The target is a peptidase inhibitor family I36 protein from Agromyces.

Target sequence: MQVRINQVLSEFPGGIQTAANEVSWGNGDVVLTIADPNSPSALSIGGCATGAHCVFSASNLTGSMMTFNSCATQSVAPLGAAVRSIANARSSVAVRAYNDLGALGSVTANSWANTSWATTKVGC

Starting nanobody: QVQLQESGGGLVQAGGSLRLSCAASGQLSSDARMGWFRQAPGKEREFVALIYWSSGSTYYADSVQGRFTISRDNAETTVYLQMNSLKPEDTAVYYCAAIQRAGPDSGRLRIYWGQGTQVTVSS

The predicted pose of the binder on its target:
């Protein structure tokens, strides 16, 4: 666990380790939560906090998660894997996924989806 | 609001020991974590140790594992860092931190910092 945290901190400067398996950027605005194989209750379908949007490294809202508290379009690169599912725990705005060429699709408010898009950024 | 006050820094010989204290004022949530970070000149602030407020579980950076011990006093809302077997490379400003969610269901974290206390380890 700590080896992977150290790699994330080295590759993506400005992060603060906020838990055993957690790194934050932007004074708590973006939060990476790395899946902990020694934790029986790592992430569930309800793991994306209300009012945020989240991306996941595995389908069905599982694996490592990034939480985005603002709607600014921001990189998912710290996830360290392809985005396989997206949760939109926001009440009224769609979350949009992008690559380097443009928009790939969206997830409606209070919804989630599995995806095979080559997502590099998300925003709303 | 959480306010943090550090104490216990100073100059110590290599191989020596120091104990840092951090008193918290204000309300801590059940998801709060408290702990210590350090910053040497010309380096980024790095993680040292954290304690989970509710469970009392602890974890440490690899560089301090086995030498440093974090502990808490529930009655006084105080966190301690016992630093043993100190090395010149431990020289830094040590910051106390409290980390908790901005609200009960928020995904946003709030990070509160102390003023810092200098630790200098001479060879």
């Amino acid at each position: 666990m700590q080896v992977r945290i150290n790699q994330v901190l080295s590759e993506f400067p400005g992060g603060i380790q906020t838990a055993a398996n957690e790194v934050s950027w932007g004074n708590g605005d973006v939060v990476l939560t790395i899946a902990d194989p020694n934790s029986p209750s790592a992430l569930s379908i309800g793991g994306c906090a209300t009012g945020a949007h989240c991306v996941f490294s595995a389908s069905n809202l599982t694996g490592s998660m990034m939480t985005f508290n603002s709607c600014a379009t921001q990189s998912v690169a710290p996830l360290g894997a392809a985005v396989r599912s997206i949760a939109n725990a926001r009440s009224s705005v769609a979350v949009r996924a992008y690559n380097d060429l443009g928009a790939l699709g969206s997830v409606t408010a209070n919804s989630w989806a599995n995806t095979s898009w080559a997502t590099t950024k998300v925003g709303c | 609001q959480v306010q943090l006050q550090e104490s216990g820094g100073g100059l110590v010989q290599a191989g020596g020991s120091l104990r840092l204290s951090c008193a918290a004022s204000g309300q801590l949530s059940s998801d709060a974590r408290m702990g210590w970070f350090r910053q040497a000149p010309g380096k980024e602030r790095e993680f040292v140790a954290l304690i989970y407020w509710s469970s009392g579980s602890t974890y440490y950076a690899d560089s301090v594992q086995g030498r440093f011990t974090i502990s808490r006093d529930n009655a006084e809302t105080t966190v301690y860092l016992q630093m043993n077997s100190l090395k010149p490379e431990d020289t830094a400003v040590y910051y106390c931190a409290a980390i908790q969610r901005a609200g009960p269901d928020s995904g946003r974290l709030r990070i509160y910092w102390g003023q810092g206390t200098q630790v200098t380890v001479s060879s």

All structures and outcomes here are computed rather than measured, with each edit's effect inferred from a predicted complex.

The first step, Leu50→Tyr/Leu109→Phe in the nanobody, is predicted to destabilize the complex severely. In the starting design, Leu50 in CDR2 and Leu109 in CDR3 both rest against target Thr18, and Leu109 also meets target Val31. The variant has no reliable placement, so aromatic rings may be too bulky at one or both sites. The starting design remains the baseline.

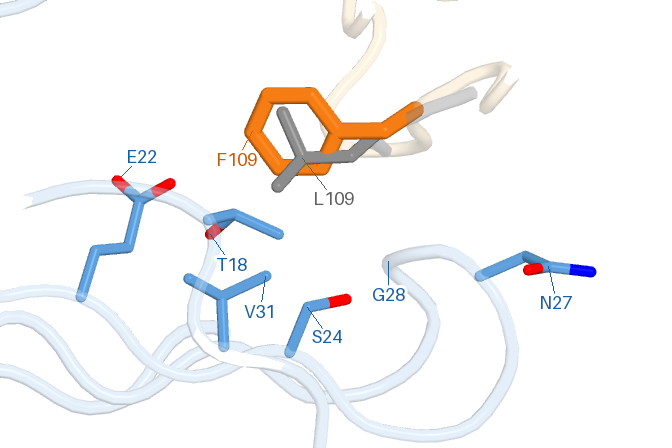
Leu109→Phe near target Thr18, Gly28 and Val31, with the old side chain gray, the new one orange and target residues blue. Dashes in these pictures mark polar contacts in a single prediction; the discussion ignores those that don't recur across predictions.

Arg108→Asn, in CDR3, is predicted to weaken binding greatly. The arginine forms a salt bridge with target Asp29 and lies against target Asn69. Asparagine is shorter and neutral, which may explain why no convincing complex emerges. Arg108 stays.

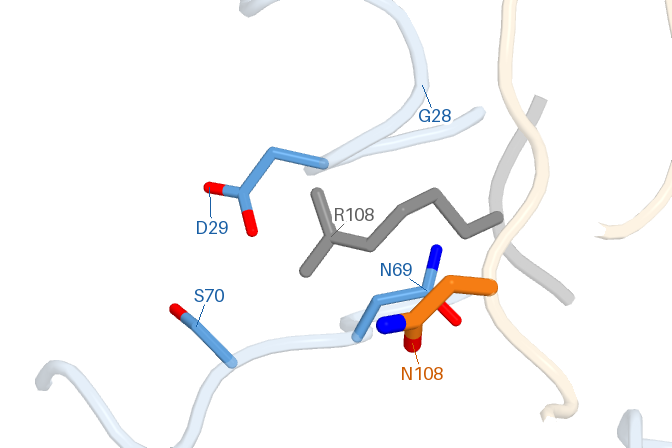
Arg108→Asn beside target Asp29 and Asn69.

With Ser106→Met/Ile111→Arg, both in CDR3, the modelled interface deteriorates sharply. Ser106 only grazes target Ala49, whereas Ile111 makes a hydrophobic contact with target Ile16. Putting a charge there is a plausible cause, but the variant's position is uncertain and the edits cannot be separated. Neither is kept.

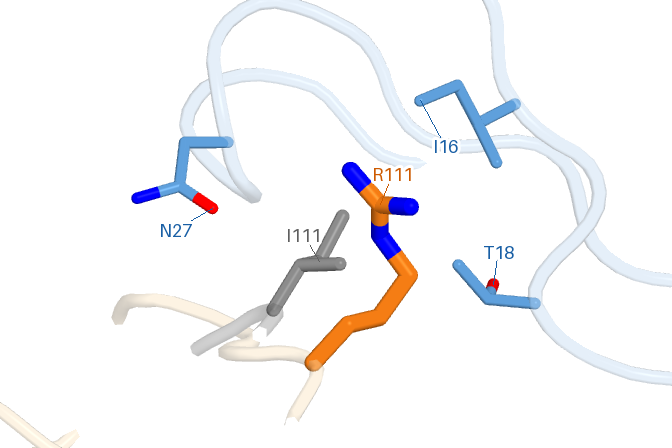
Ile111→Arg with target Ile16, Thr18 and Asn27.

Tyr59→Phe, in CDR2, is predicted to strengthen binding. Tyrosine contacts target Ala20, while phenylalanine covers both Ala19 and Ala20. Removing the hydroxyl probably lets the ring settle more comfortably on these small nonpolar side chains. This variant becomes the baseline.

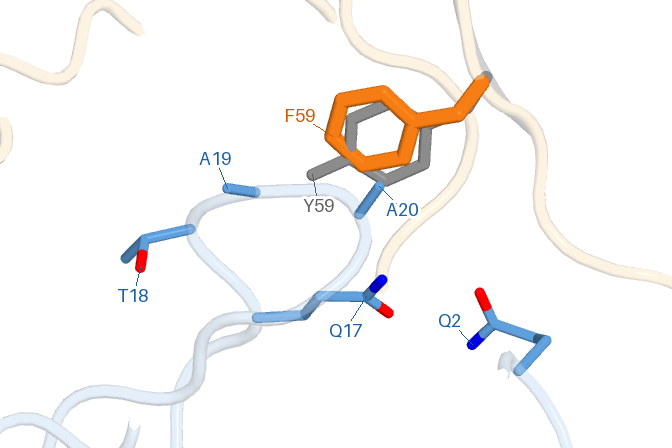
Tyr59→Phe next to target Ala19 and Ala20.

The next step, Arg33→Leu in CDR1, is predicted to be highly deleterious. Arg33 makes a salt bridge with target Glu22 and a hydrogen bond to the backbone of target Thr18. A leucine side chain can supply neither, and the nanobody no longer docks in a well-defined way. The edit is dropped.

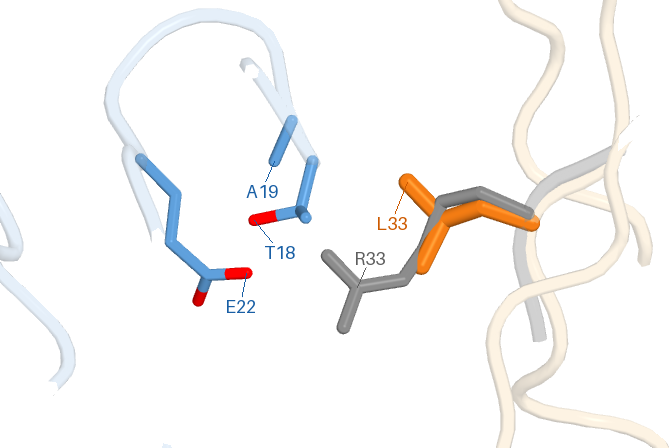
Arg33→Leu overlaid on the baseline pose, with target Thr18, Ala19 and Glu22.

Ile99→Val/Ile111→Phe is predicted to be neutral. At CDR3 position 99, the smaller valine preserves the contact with target Thr18. Phe111 keeps the contact with target Ile16 and extends to Thr18 and Asn27. These hydrophobic replacements seem tolerated together, but the wider contact brings no net gain, so the baseline is unchanged.

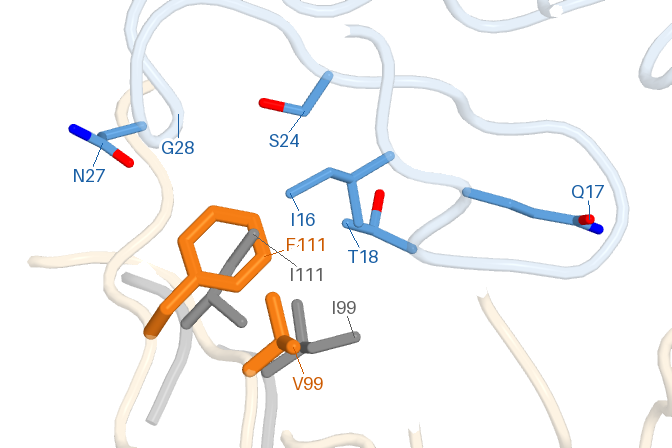
Ile99→Val/Ile111→Phe around target Ile16, Thr18 and Asn27.

Arg33→His/Leu50→Arg is predicted to impair binding badly. Histidine is shorter than arginine and mostly uncharged, making it an unlikely substitute in the salt bridge to target Glu22. Arg50 meanwhile brings a long, charged chain to where leucine sits against target Thr18. Either could account for the lack of a dependable binding mode, and both are discarded.

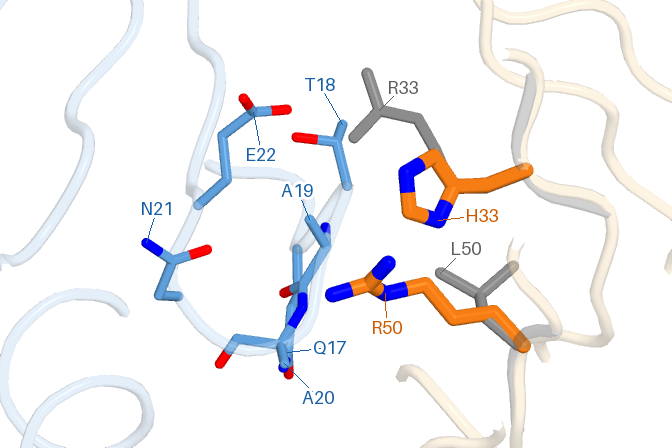
Arg33→His/Leu50→Arg overlaid on the baseline pose, near target Thr18, Ala19 and Glu22.

Arg108→Ser/Leu109→Arg is predicted to destabilize the complex. Ser108 hydrogen-bonds to target Asn69 but gives up the salt bridge to Asp29. Arg109 only brushes target Gly28, losing leucine's backbone hydrogen bond to it and the packing against target Thr18 and Val31. New contacts from the binder's Arg33 and Ile111 apparently do not compensate, and the baseline stands.

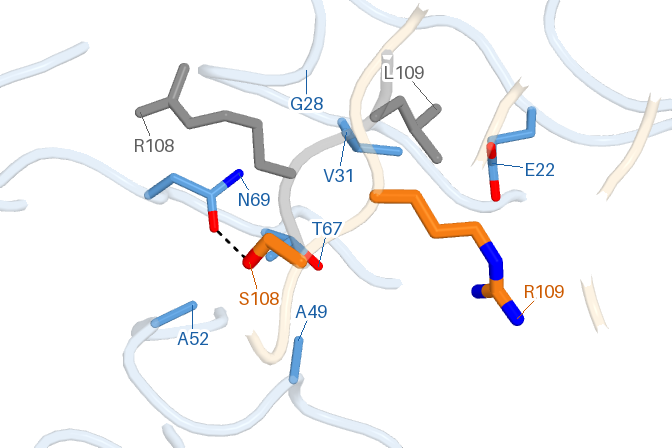
Arg108→Ser/Leu109→Arg with target Gly28, Val31 and Asn69.

Gly103→Ser leaves predicted binding about where it was. Neither residue makes a lasting contact with the target from this part of CDR3, which fits the lack of effect. Glycine is retained.

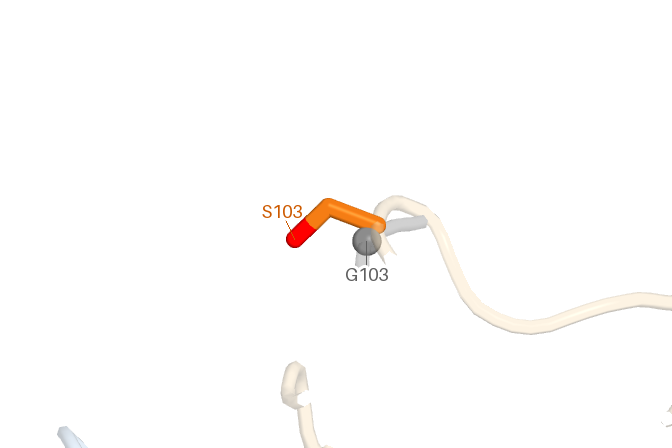
Gly103→Ser, with no target residue close enough to be drawn.

The modelled interface deteriorates drastically with Arg33→Gln/Leu109→Glu. Glutamine can donate hydrogen bonds but has no charge to pair with target Glu22, and glutamate puts an acid where leucine meets target Thr18 and Val31. Both look unfavorable, though without a trustworthy model of the complex their shares are unknown. Neither carries forward.

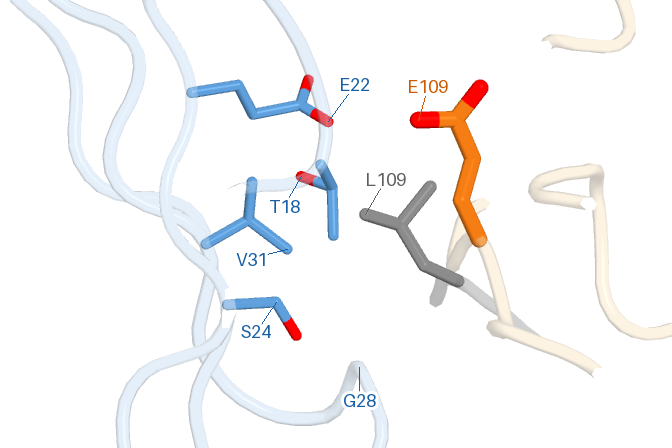
Leu109→Glu overlaid on the baseline pose, near target Thr18, Glu22 and Val31.

Leu50→Tyr/Gly107→Phe is predicted to weaken binding by a wide margin. Gly107 in CDR3 hydrogen-bonds through its backbone to target Asn69, a close approach that may leave little room for a ring. Tyr50 could likewise crowd target Thr18, although it again comes with a second edit. The variant cannot be placed with confidence and is set aside.

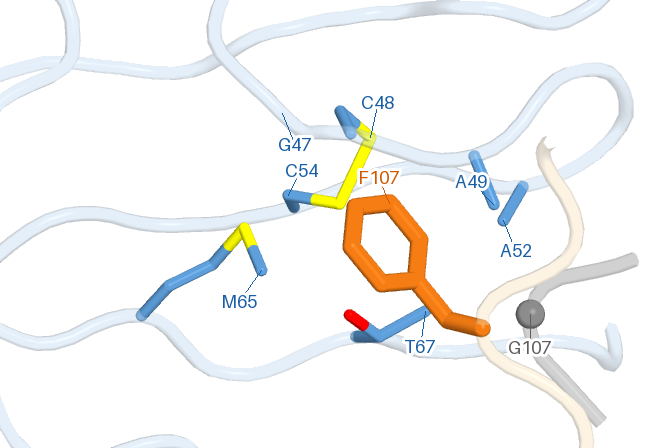
Gly107→Phe overlaid on the baseline pose, near target Cys48, Ala49 and Thr67.

Phe59→Tyr/Ile111→Leu is predicted to be strongly deleterious. Restoring tyrosine removes position 59's contact with target Ala19, while Leu111 keeps target Ile16 and adds Thr18 and Asn27. Elsewhere in the binder, Leu50 shifts from target Thr18 to Ala19, and Tyr52 loses its contact with Ala19 and its hydrogen bond to the Ala20 backbone. A disturbed CDR2 may thus outweigh the added CDR3 contacts. The baseline keeps Phe59 and Ile111.

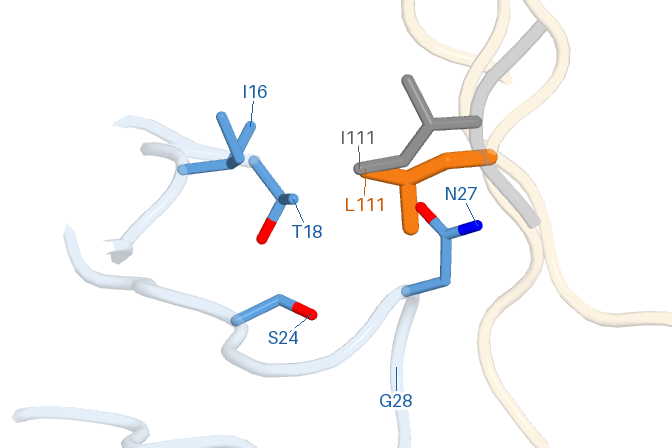
Ile111→Leu beside target Ile16, Thr18 and Asn27.

Ile99→Thr is predicted to impair binding. Threonine still touches target Thr18, but the binder's Leu50 moves from that residue to Ala19, and Phe59 loses its own Ala19 contact. Since the similarly shaped valine is tolerated in an earlier pair, polarity is a likelier problem than size. Ile99 stays.

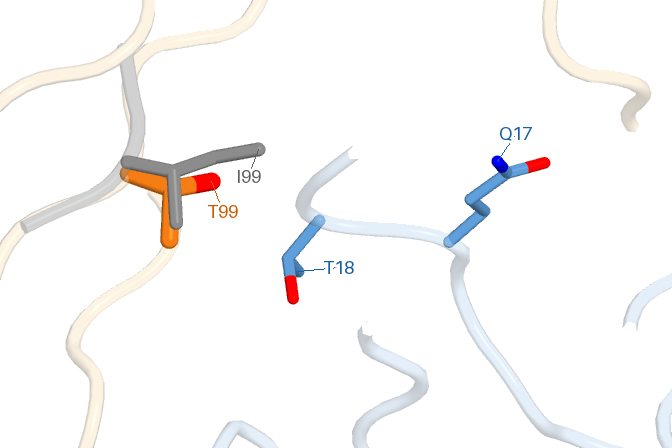
Ile99→Thr with target Gln17 and Thr18.

Gly107→Ala is predicted to destabilize the complex substantially. The alanine touches target Ala49 and Thr67, but the backbone hydrogen bond to target Asn69 disappears. The binder's Arg108 also stops packing against target Asp29, and Leu109 loses its backbone bond to target Gly28. Even a methyl group seems enough to displace this stretch of loop, and glycine is kept.

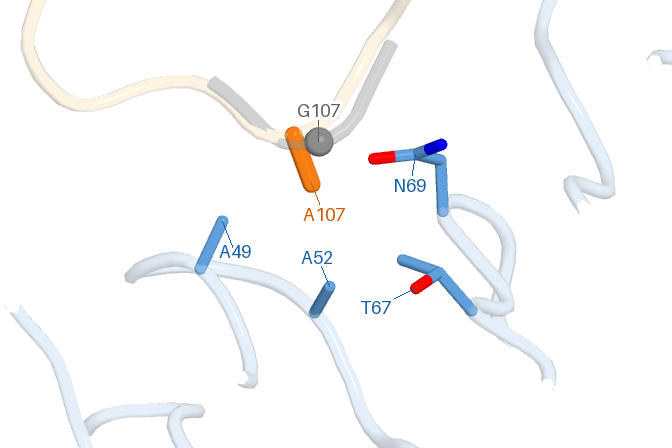
Gly107→Ala near target Ala49, Thr67 and Asn69.

Arg108→Ser on its own is predicted to weaken binding. Serine loses the salt bridge to target Asp29 and scarcely reaches Asn69, and the flanking Gly107 and Leu109 lose their backbone hydrogen bonds to the target. The long arginine may help seat its neighbors, and it stays in the baseline. The contacts do not explain why serine costs less than asparagine does earlier.

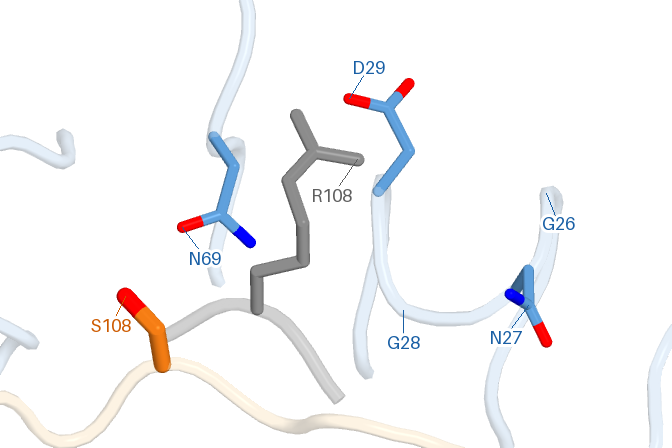
Arg108→Ser beside target Gly28, Asp29 and Asn69.

With Ser106→Asn/Arg110→Tyr, both in CDR3, the modelled interface improves. Where serine only skims target Ala49, Asn106 forms a backbone-to-backbone hydrogen bond with target Thr50. Position 110 makes only glancing contact with target Asn27 before and after. The binder's Ile111 gains packing against target Thr18 and a backbone hydrogen bond to Asn27, and Trp113 gains contact with target Ile16.

In exchange, Arg108 loses its salt bridge to target Asp29, Gly107 its bond to target Asn69, and Tyr52 its contact with target Ala19. The benefit may come from the loop resettling as a whole, and neither edit can be credited alone. Both enter the baseline.

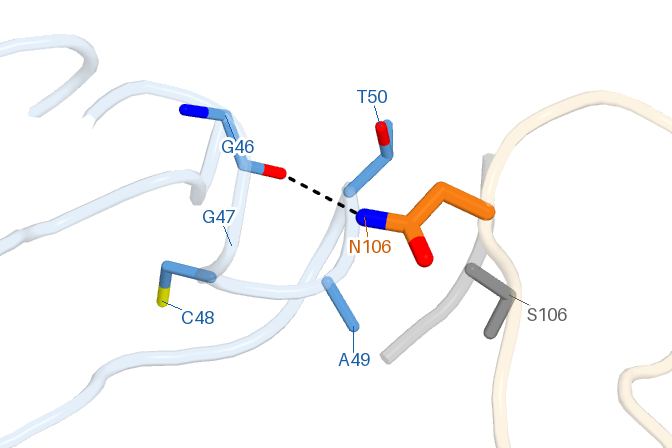
Ser106→Asn near target Ala49 and Thr50, with the old binder overlaid on the new pose.

Arg33→Asn/Ile99→Asn is predicted to impair binding severely. At position 33, asparagine lacks the length and charge that let arginine pair with target Glu22. At position 99, it puts a polar amide where isoleucine rests against target Thr18. No credible docking arrangement emerges, and the earlier single edits at these sites suggest that both changes could contribute. Neither enters the baseline.

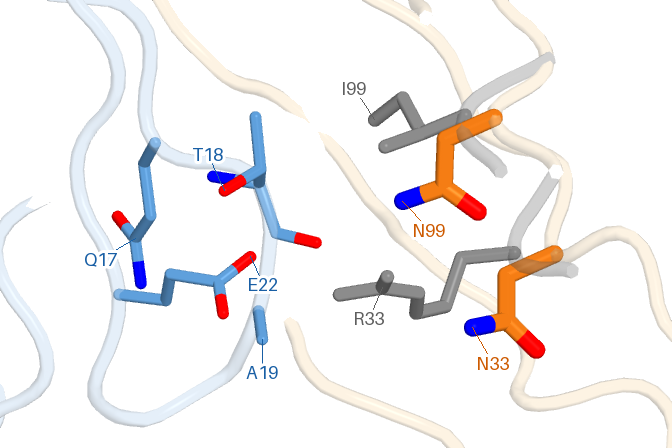
Arg33→Asn/Ile99→Asn overlaid on the baseline pose, near target Gln17, Thr18 and Glu22.

The best design overall carries Tyr59→Phe/Ser106→Asn/Arg110→Tyr. It is predicted to form a much more favorable complex than the starting nanobody, though confidence in its modelled interface is moderate.

Final nanobody: QVQLQESGGGLVQAGGSLRLSCAASGQLSSDARMGWFRQAPGKEREFVALIYWSSGSTFYADSVQGRFTISRDNAETTVYLQMNSLKPEDTAVYYCAAIQRAGPDNGRLYIYWGQGTQVTVSS

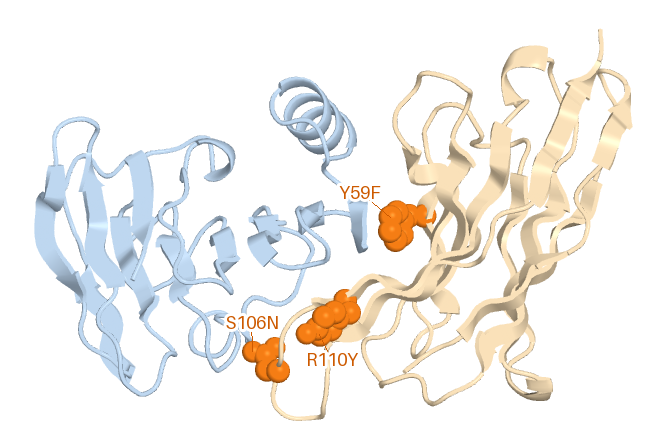
The whole final complex, with the target pale blue, the binder pale orange and side chains that differ from the start as orange spheres.

The predictions favor a binder that covers the target's Ile16 to Ala20 stretch with well-fitted nonpolar side chains. Framework Phe37 and Trp113 join Ile111 on target Ile16, and Phe47 lies against target Gln17. Leu50, Ile99 and Leu109 surround target Thr18, and phenylalanine suits position 59 better than tyrosine over target Ala19 and Ala20. Polar contacts complete this surface: Tyr52 bonds to the target backbone at Ala20, and Arg33 pairs with target Glu22. Every variant lacking Arg33 is predicted to bind far more weakly.

In CDR3, the predictions favor glycine at 107, arginine at 108, and Asn106 with Tyr110 as a pair. Arg108 ends up hydrogen-bonding to the backbone of target Gly26 and Asn27, so its reach may matter as much as any particular salt bridge. The predictions disfavor shortening 33 or 108, adding a side chain at 107, or making 99 polar. Charges at 50, 109 or 111 and rings at 50 or 109 also look risky, although that evidence comes only from paired edits. Extra contacts appear to be worth little when they unsettle the packing and backbone hydrogen bonds around them.